# Fitting a minibinder to the strands and helices of a lipoprotein

The surface this binder covered was a patch of β-strands, with a short glycine-serine turn joining a pair of them and a helical stretch alongside. It belonged to a target known as periplasmic or secreted lipoprotein, and the binder was a 93-residue helical minibinder.

Target sequence: MKSYSSREVIEILKADGWYEVAVVGSHHQFKHPTKPGRVTVKHPTKDIPPKTLKSIEKQAGLRFK

Starting design: SNVPDLGLTMEEMVQFFVPIIQNFAADMEEEPSQKNLREARYDLREGAKHLKLHGVDVDAGLDEAFAGFDEKTSADVIEATLLNILKAEVAKQ

Backbone model:
Amino acid sequence: MKSYSSREVIEILKADGWYEVAVVGSHHQFKHPTKPGRVTVKHPTKDIPPKTLKSIEKQAGLRFK
Amino acid sequence: SNVPDLGLTMEEMVQFFVPIIQNFAADMEEEPSQKNLREARYDLREGAKHLKLHGVDVDAGLDEAFAGFDEKTSADVIEATLLNILKAEVAKQ
């Protein structure tokens, strides 16, 4: 079962209003104008591990599938 | 570096570094490998440069931790070890 790529996740985040505020190593960090906290995505990543994808969903308040 | 202009709180220092640790633990749980160990060490060292500019020096703790990590180290141990290093260094502030 194929997971999402980091490119696909970042596109989804930006569509929801998240914007990039920092890059640390390979990790791109995002903030949202009305949602609390930060979302972090290791980029580039061809196939994000399932547990990492769940963590990103929780951070973003989204469901990708 | 963008880090000196942030005025980070203790919670923000933790939030800055914690997702990198979580991603590493998840990667090792899904696919234990020397490649994942090397990539995580690189990413955590890059993050550590920013923490150090703010007086939080995790370098020695990271070196010790990665000397002990291998492909058999559980994700829970990885996460707890690294979070404890961060917490201990932040507490020195």

Every structure and verdict here came from prediction, and none from measurement.

In the starting model, the binder's first helix laid F16, P19 and I20 across the target's strands, then reached the region from target P49 to T52 with N23, A26, E29 and E30. Its second helix ran along target V24, G25, S26 and H27, with binder D43 hydrogen-bonded to the turn. Each step made one substitution in the current lead, meaning the best design up to that point.

## The middle of helix 1 and the far part of helix 2

With N23H, predicted binding came out far stronger than for the starting design. The asparagine, on the binder's first helix, had rested against target T52. Histidine kept that contact, reached target T40 and H27, and formed a hydrogen bond with H27. Binder F16 also spread over more of the strands, while A26 and E30 gave up some packing near the target's helix. A flat ring with polar nitrogens probably suited this partly polar spot because it could fill space and hydrogen-bond at once. N23H was carried forward.

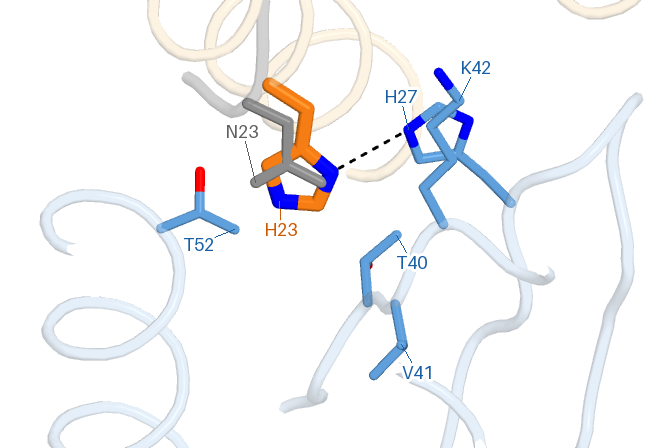
N23H, with the old side chain in gray, the new one in orange, and target H27, T40, V41, K42 and T52 in blue. These views use one predicted model apiece and draw its polar contacts as dashes; the discussion ignores those that don't recur across predictions.

The way I read the prediction, L53K was a non-event for binding. Neither leucine nor lysine at this helix 2 position made steady contact with the target. Binder E39 lost its packing against target K42 at no apparent cost, and the current lead stayed as it was.

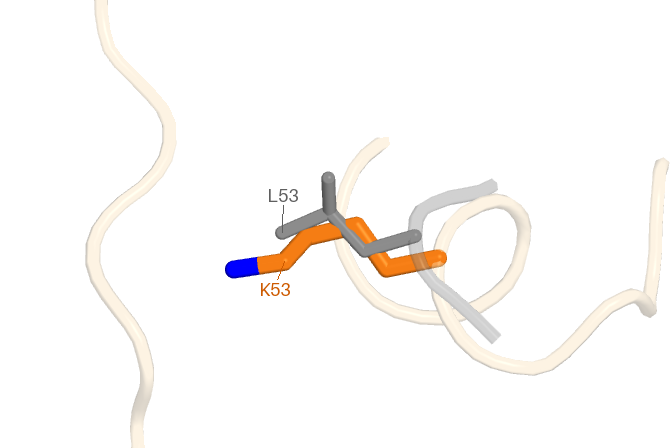
L53K, with no target residue near enough to be drawn.

The modelled interface after D27W was plausibly far less stable. The aspartate on helix 1 had formed a salt bridge with target K42, whereas tryptophan leaned on target T45 and P49. The hydrogen bond from binder H23 to target H27 also disappeared. A large aromatic surface seemed a poor exchange for those polar links, and D27 stayed.

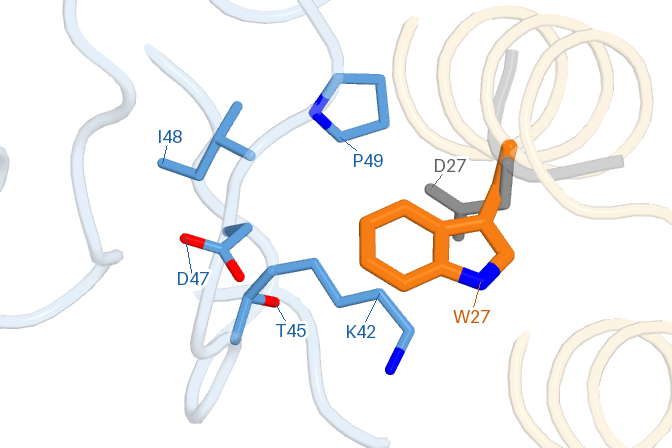
D27W beside target K42, T45, D47, I48 and P49.

## Around target H27, and a distant binder loop

Computed against the current lead, I20N was strongly negative for binding. Both side chains touched target H27 from helix 1, but with asparagine, binder F16 lost target A22 and binder E39 lost its packing with target K42. The likely trouble was a smaller, polar group covering the histidine ring less well, with no hydrogen bond to the target to repay its burial.

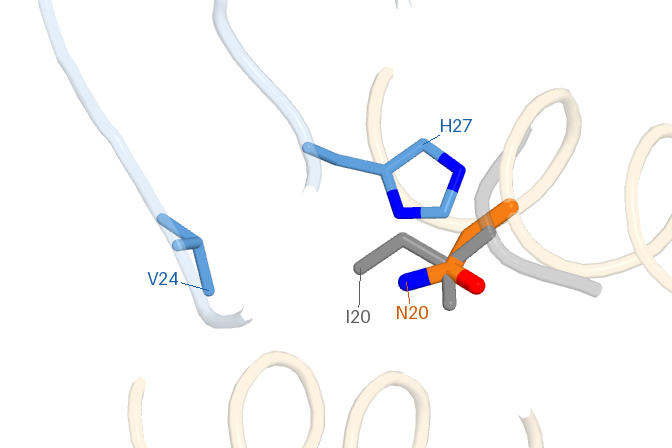
I20N next to target V24 and H27.

All told, the D70S variant was predicted to bind the target about the same. This loop position had no steady contact before or after, so removing its charge left the interface alone. The substitution was not kept.

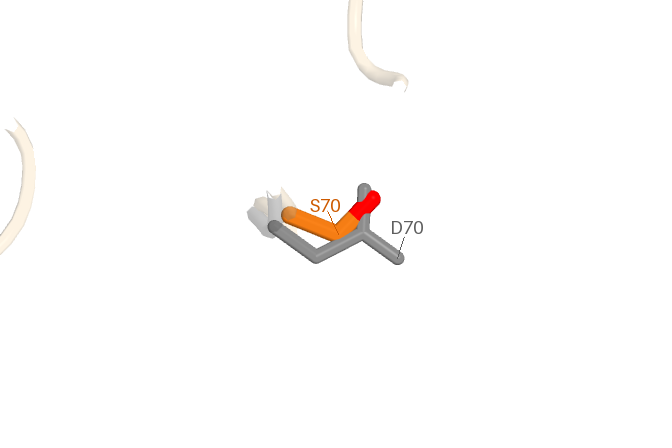
D70S, with no target residue within drawing range.

With H23V, binding came out weaker in the prediction than for the current lead. Valine touched target H27 and K42, but lost T40, T52 and the hydrogen bond to H27. Binder F16 shed contacts too, and the salt bridge from binder E12 to target R38 broke. This suggested that the position needed histidine's reach and polarity, which a short hydrophobic group could not supply.

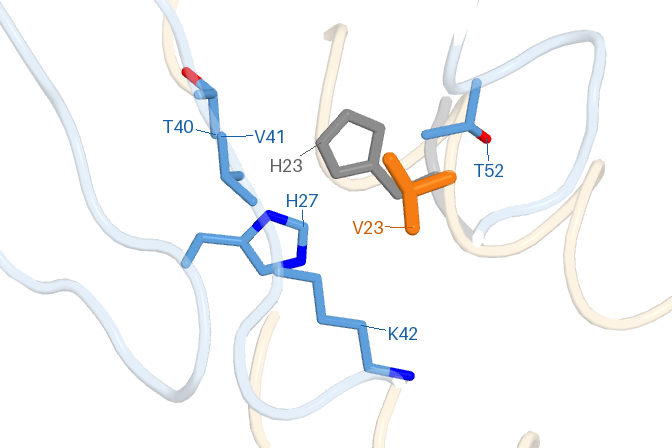
H23V among target H27, T40, V41, K42 and T52.

## Either end of helix 1's contact face, and helix 4

As I see it, F16V made no real difference to computed binding. Phenylalanine had stretched from helix 1 across target A22, V23, V24, H27, Q29 and T40, while valine reached only V24 and Q29. Much of the ring's footprint was apparently dispensable, a reminder that a residue can touch widely without contributing in proportion. The current lead kept F16.

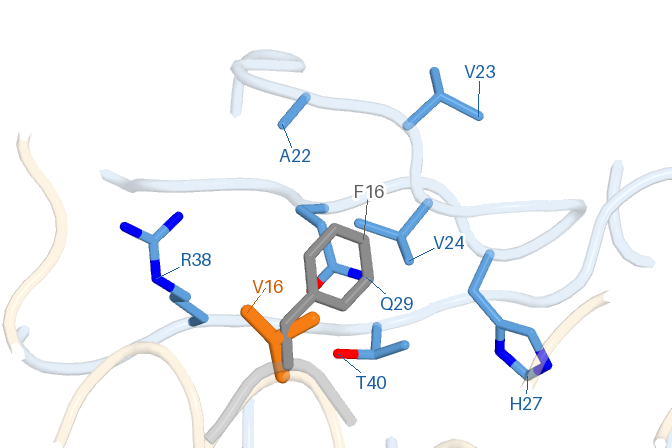
F16V over target A22, V23, V24, H27, Q29, R38 and T40.

After E30L, the predicted interface was plausibly as stable as before. Glutamate and leucine both sat against target P49 near the end of helix 1, and only binder E39's packing with target K42 was lost. A more hydrophobic partner for the proline brought no evident reward, so E30 remained.

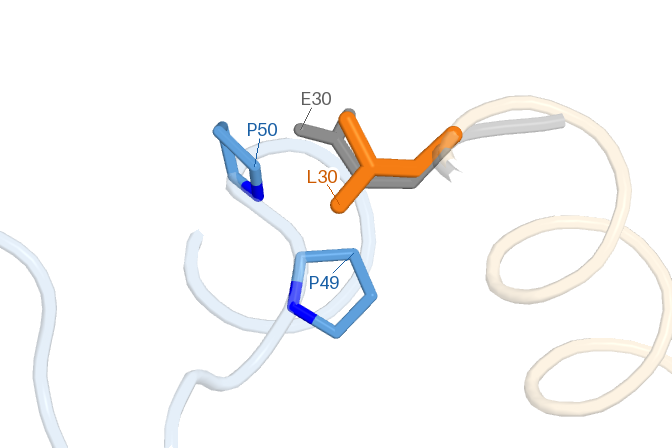
E30L beside target P49 and P50.

Set against the current lead, D76E computed as flat for binding. It lengthened an acidic side chain on helix 4, where neither version held a contact with the target, and it was left behind.

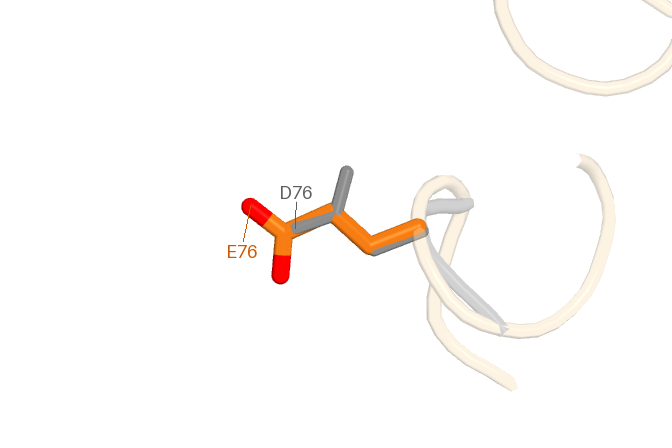
D76E, with no target residue close enough to show.

## The target's turn and its neighboring strands

Overall, the G47M variant was expected to bind the target far more weakly. Glycine on helix 2 had only grazed target V24. Methionine made fuller contact with that valine, while binder F16 lost target A22. My inference is that the absence of a side chain let the helix sit close to the target, and that methionine's bulk disturbed the fit even as it added a contact.

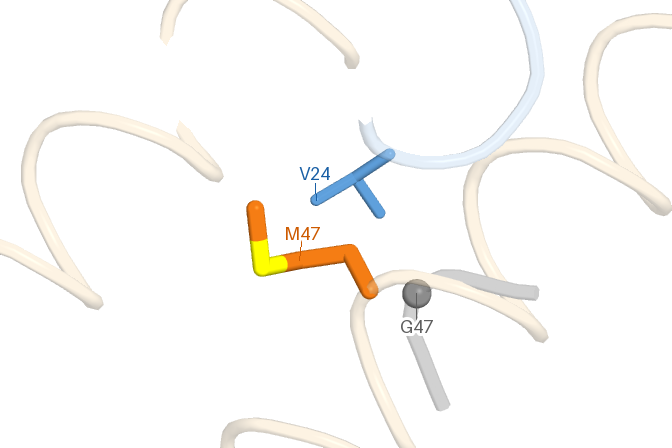
G47M facing target V24.

With L8V, modelled binding came out weaker than for the current lead. Leucine, in a binder loop, had brushed target Q29 and R38, and valine brushed only R38. Elsewhere, binder E12 lost its salt bridge to target R38 and F16 lost target A22, though binder E46 gained target V24. The cost may have been indirect, with the shorter side chain unsettling the nearby start of helix 1.

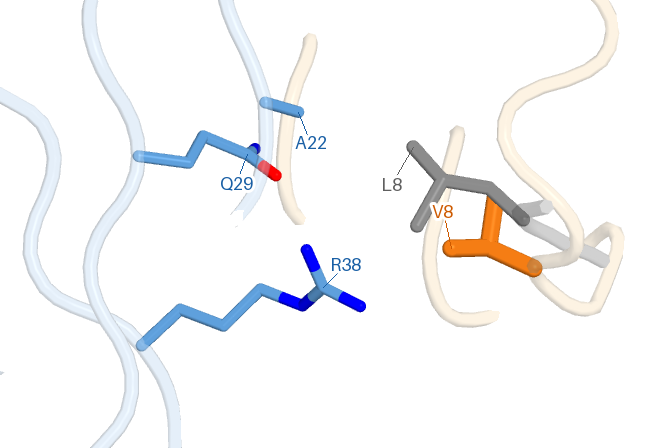
L8V near target A22, Q29 and R38.

The way I see it, D43P was a large predicted loss for binding. From helix 2, the aspartate had hydrogen-bonded to the backbone of target S26 and to the side chains of S26 and H27. Proline merely touched H27. The damage extended to binder E39, which lost its salt bridge with target K42, and binder Y42, which left target G25. Proline's side chain cannot hydrogen-bond and tends to distort helices, and both effects probably mattered.

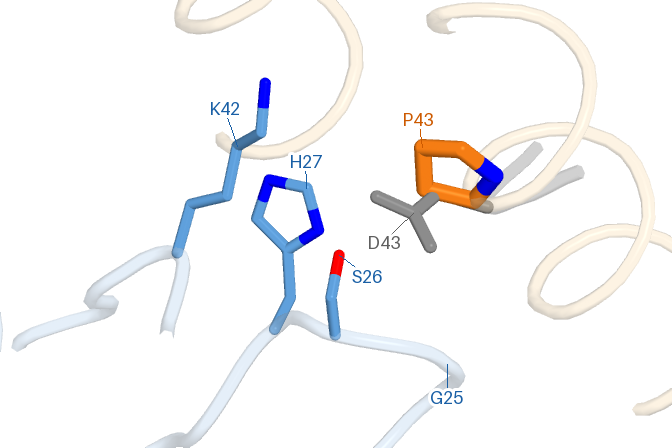
D43P at target G25, S26, H27 and K42.

The computed interface after E39R was plausibly about as stable as before. On helix 2, a salt bridge to target K42 gave way to a positive charge close to that lysine, which would ordinarily be unfavorable. But arginine also hydrogen-bonded to target S26 and the backbone of P44, perhaps making up the difference. The current lead retained glutamate.

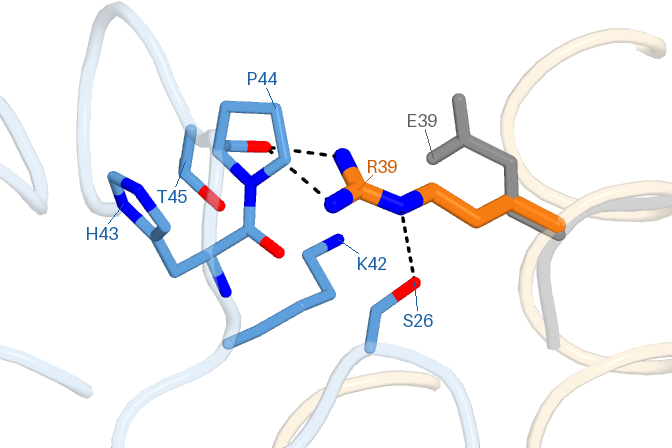
E39R among target S26, K42, H43, P44 and T45.

Computed against the current lead, D43Y was sharply negative for binding. The variant could not be placed reliably on the target, so there were no new contacts to interpret. Tyrosine presumably could not fit where the compact aspartate had bonded to target S26 and H27. Together with the proline result, this pointed to the value of aspartate itself.

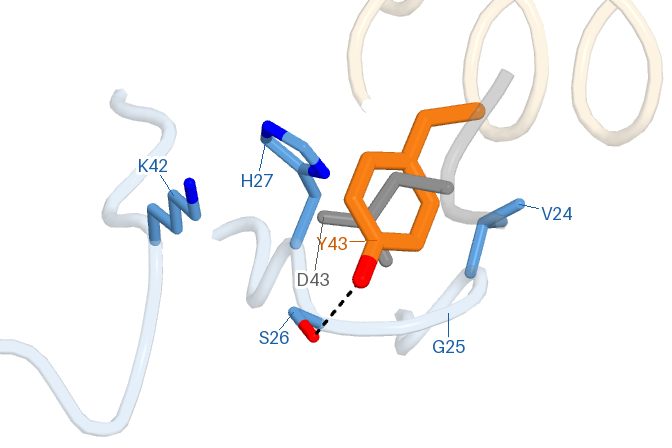
D43Y with target V24, G25, S26, H27 and K42.

## Helix 1 across target V24, H27 and T40

All told, the I20V variant was predicted to bind more weakly. Valine still touched target H27, and the only contact lost was between binder F16 and target A22. Being one carbon smaller than isoleucine, it probably filled the space less well. Its hydrophobic character may explain why it cost less than asparagine had.

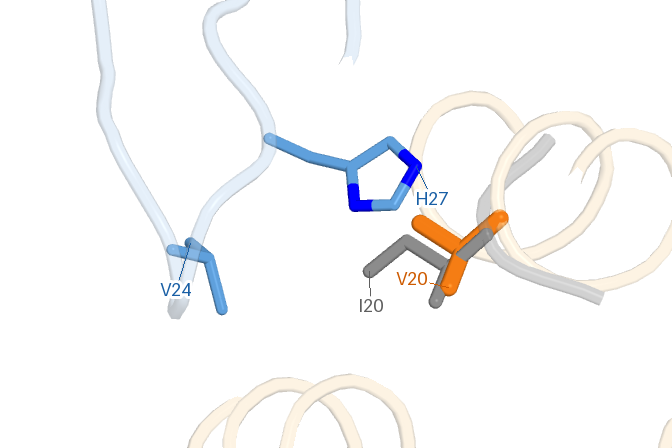
I20V beside target V24 and H27.

With F16Y, computed binding came out weaker than for the current lead. Tyrosine kept target V24 and Q29 but lost A22, V23, H27 and T40. Valine had lost the same contacts harmlessly, so the smaller footprint did not explain the result. Possibly the added hydroxyl was awkward to accommodate against the strands.

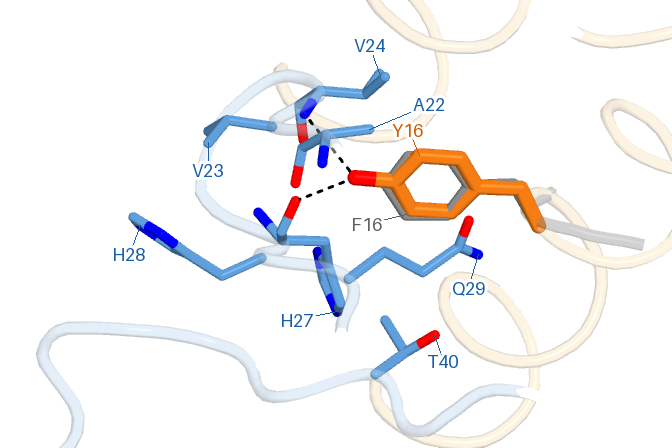
F16Y over target residues including V24, H27, Q29 and T40.

To my eye, P19D was a gain for predicted binding. Proline on helix 1 had simply rested on target T40. Aspartate kept that contact and added hydrogen bonds to T40 and to Q59, in a target helix. Around it, binder L6 gained target A22, I20 gained V24 and D43 gained G25. In exchange, binder F16 left A22, Y42 left G25, and D43 lost its bond to the S26 side chain.

A carboxylate was a natural partner for the threonine hydroxyl and glutamine amide. Removing a proline may also have relaxed the helix, though this step could not separate the two effects. P19D joined N23H in the current lead.

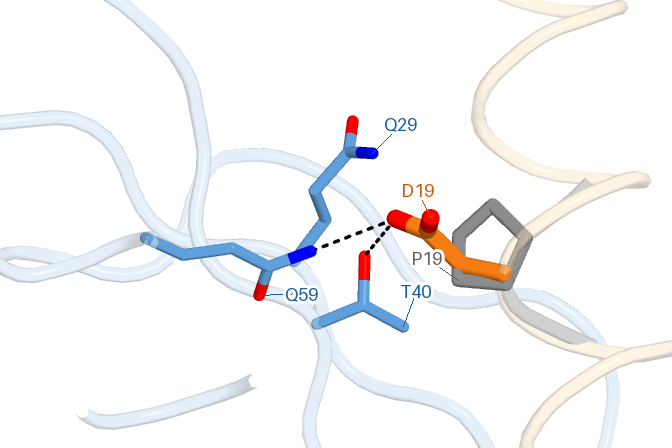
P19D with target Q29, T40 and Q59.

When F16V was tried on this new background, the modelled interface was again plausibly as stable as before. Valine held target V24 and Q29 and let go of H27 and T40. Nearby charges rearranged: binder E12 moved its salt bridge from target R38 to K31, and binder D19 paired with R38. Binder I20 lost target V24, while Y42 regained G25. These shifts seemed to balance out, and F16 stayed.

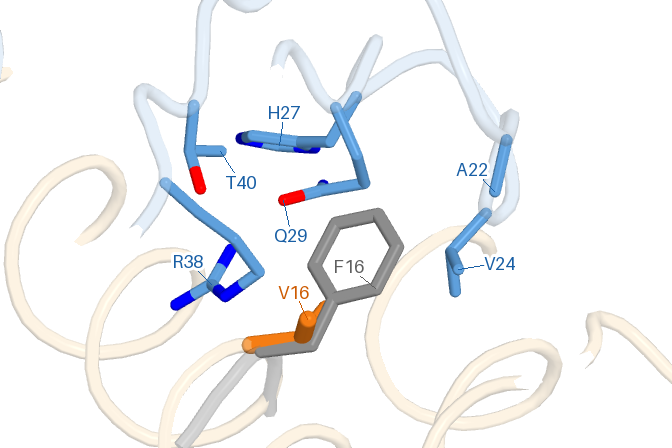
F16V near target A22, V24, H27, Q29, R38 and T40.

Compared with the current lead, I20L computed as negative for binding. Isoleucine had touched both target V24 and H27, but leucine touched only H27, and the return of binder Y42 to target G25 did not compensate. Since these side chains are isomers, shape was the likely cause, with isoleucine's branch near the backbone fitting better.

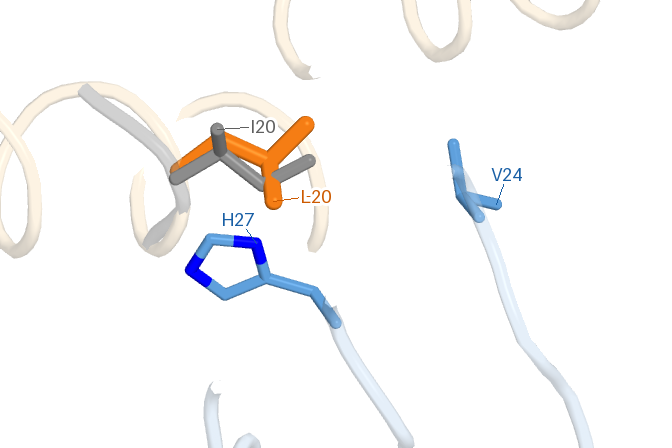
I20L alongside target V24 and H27.

## The whole interface

The best design overall was N23H+P19D. Its predicted binding was far better than that of the starting design, and its interface was modelled with confidence.

Final design: SNVPDLGLTMEEMVQFFVDIIQHFAADMEEEPSQKNLREARYDLREGAKHLKLHGVDVDAGLDEAFAGFDEKTSADVIEATLLNILKAEVAKQ

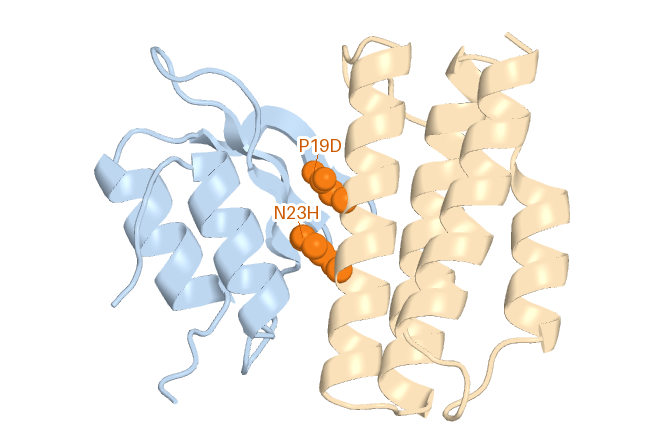
The final complex, with the target in pale blue, the binder in pale orange, and the side chains from N23H+P19D as orange spheres.

The predictions favored a binder that surrounded target H27 with closely fitted side chains. That meant histidine at binder position 23 for packing and hydrogen bonding, isoleucine at 20 for hydrophobic cover of the right size and shape, and aspartate at 43 to bond with both H27 and the backbone of the turn. Around that center, they favored aspartate at 19 facing target T40 and Q59, aspartate at 27 facing target K42, glycine at 47 leaving room for target V24, and leucine over valine at 8.

There was more freedom at binder position 16, which accepted phenylalanine or valine but suffered with tyrosine. Position 30 tolerated leucine, 39 tolerated arginine, and the substitutions away from the target at 53, 70 and 76 made little difference. The changes the predictions most disfavored were added bulk at 27, 43 or 47, proline at 43, and a polar side chain at 20.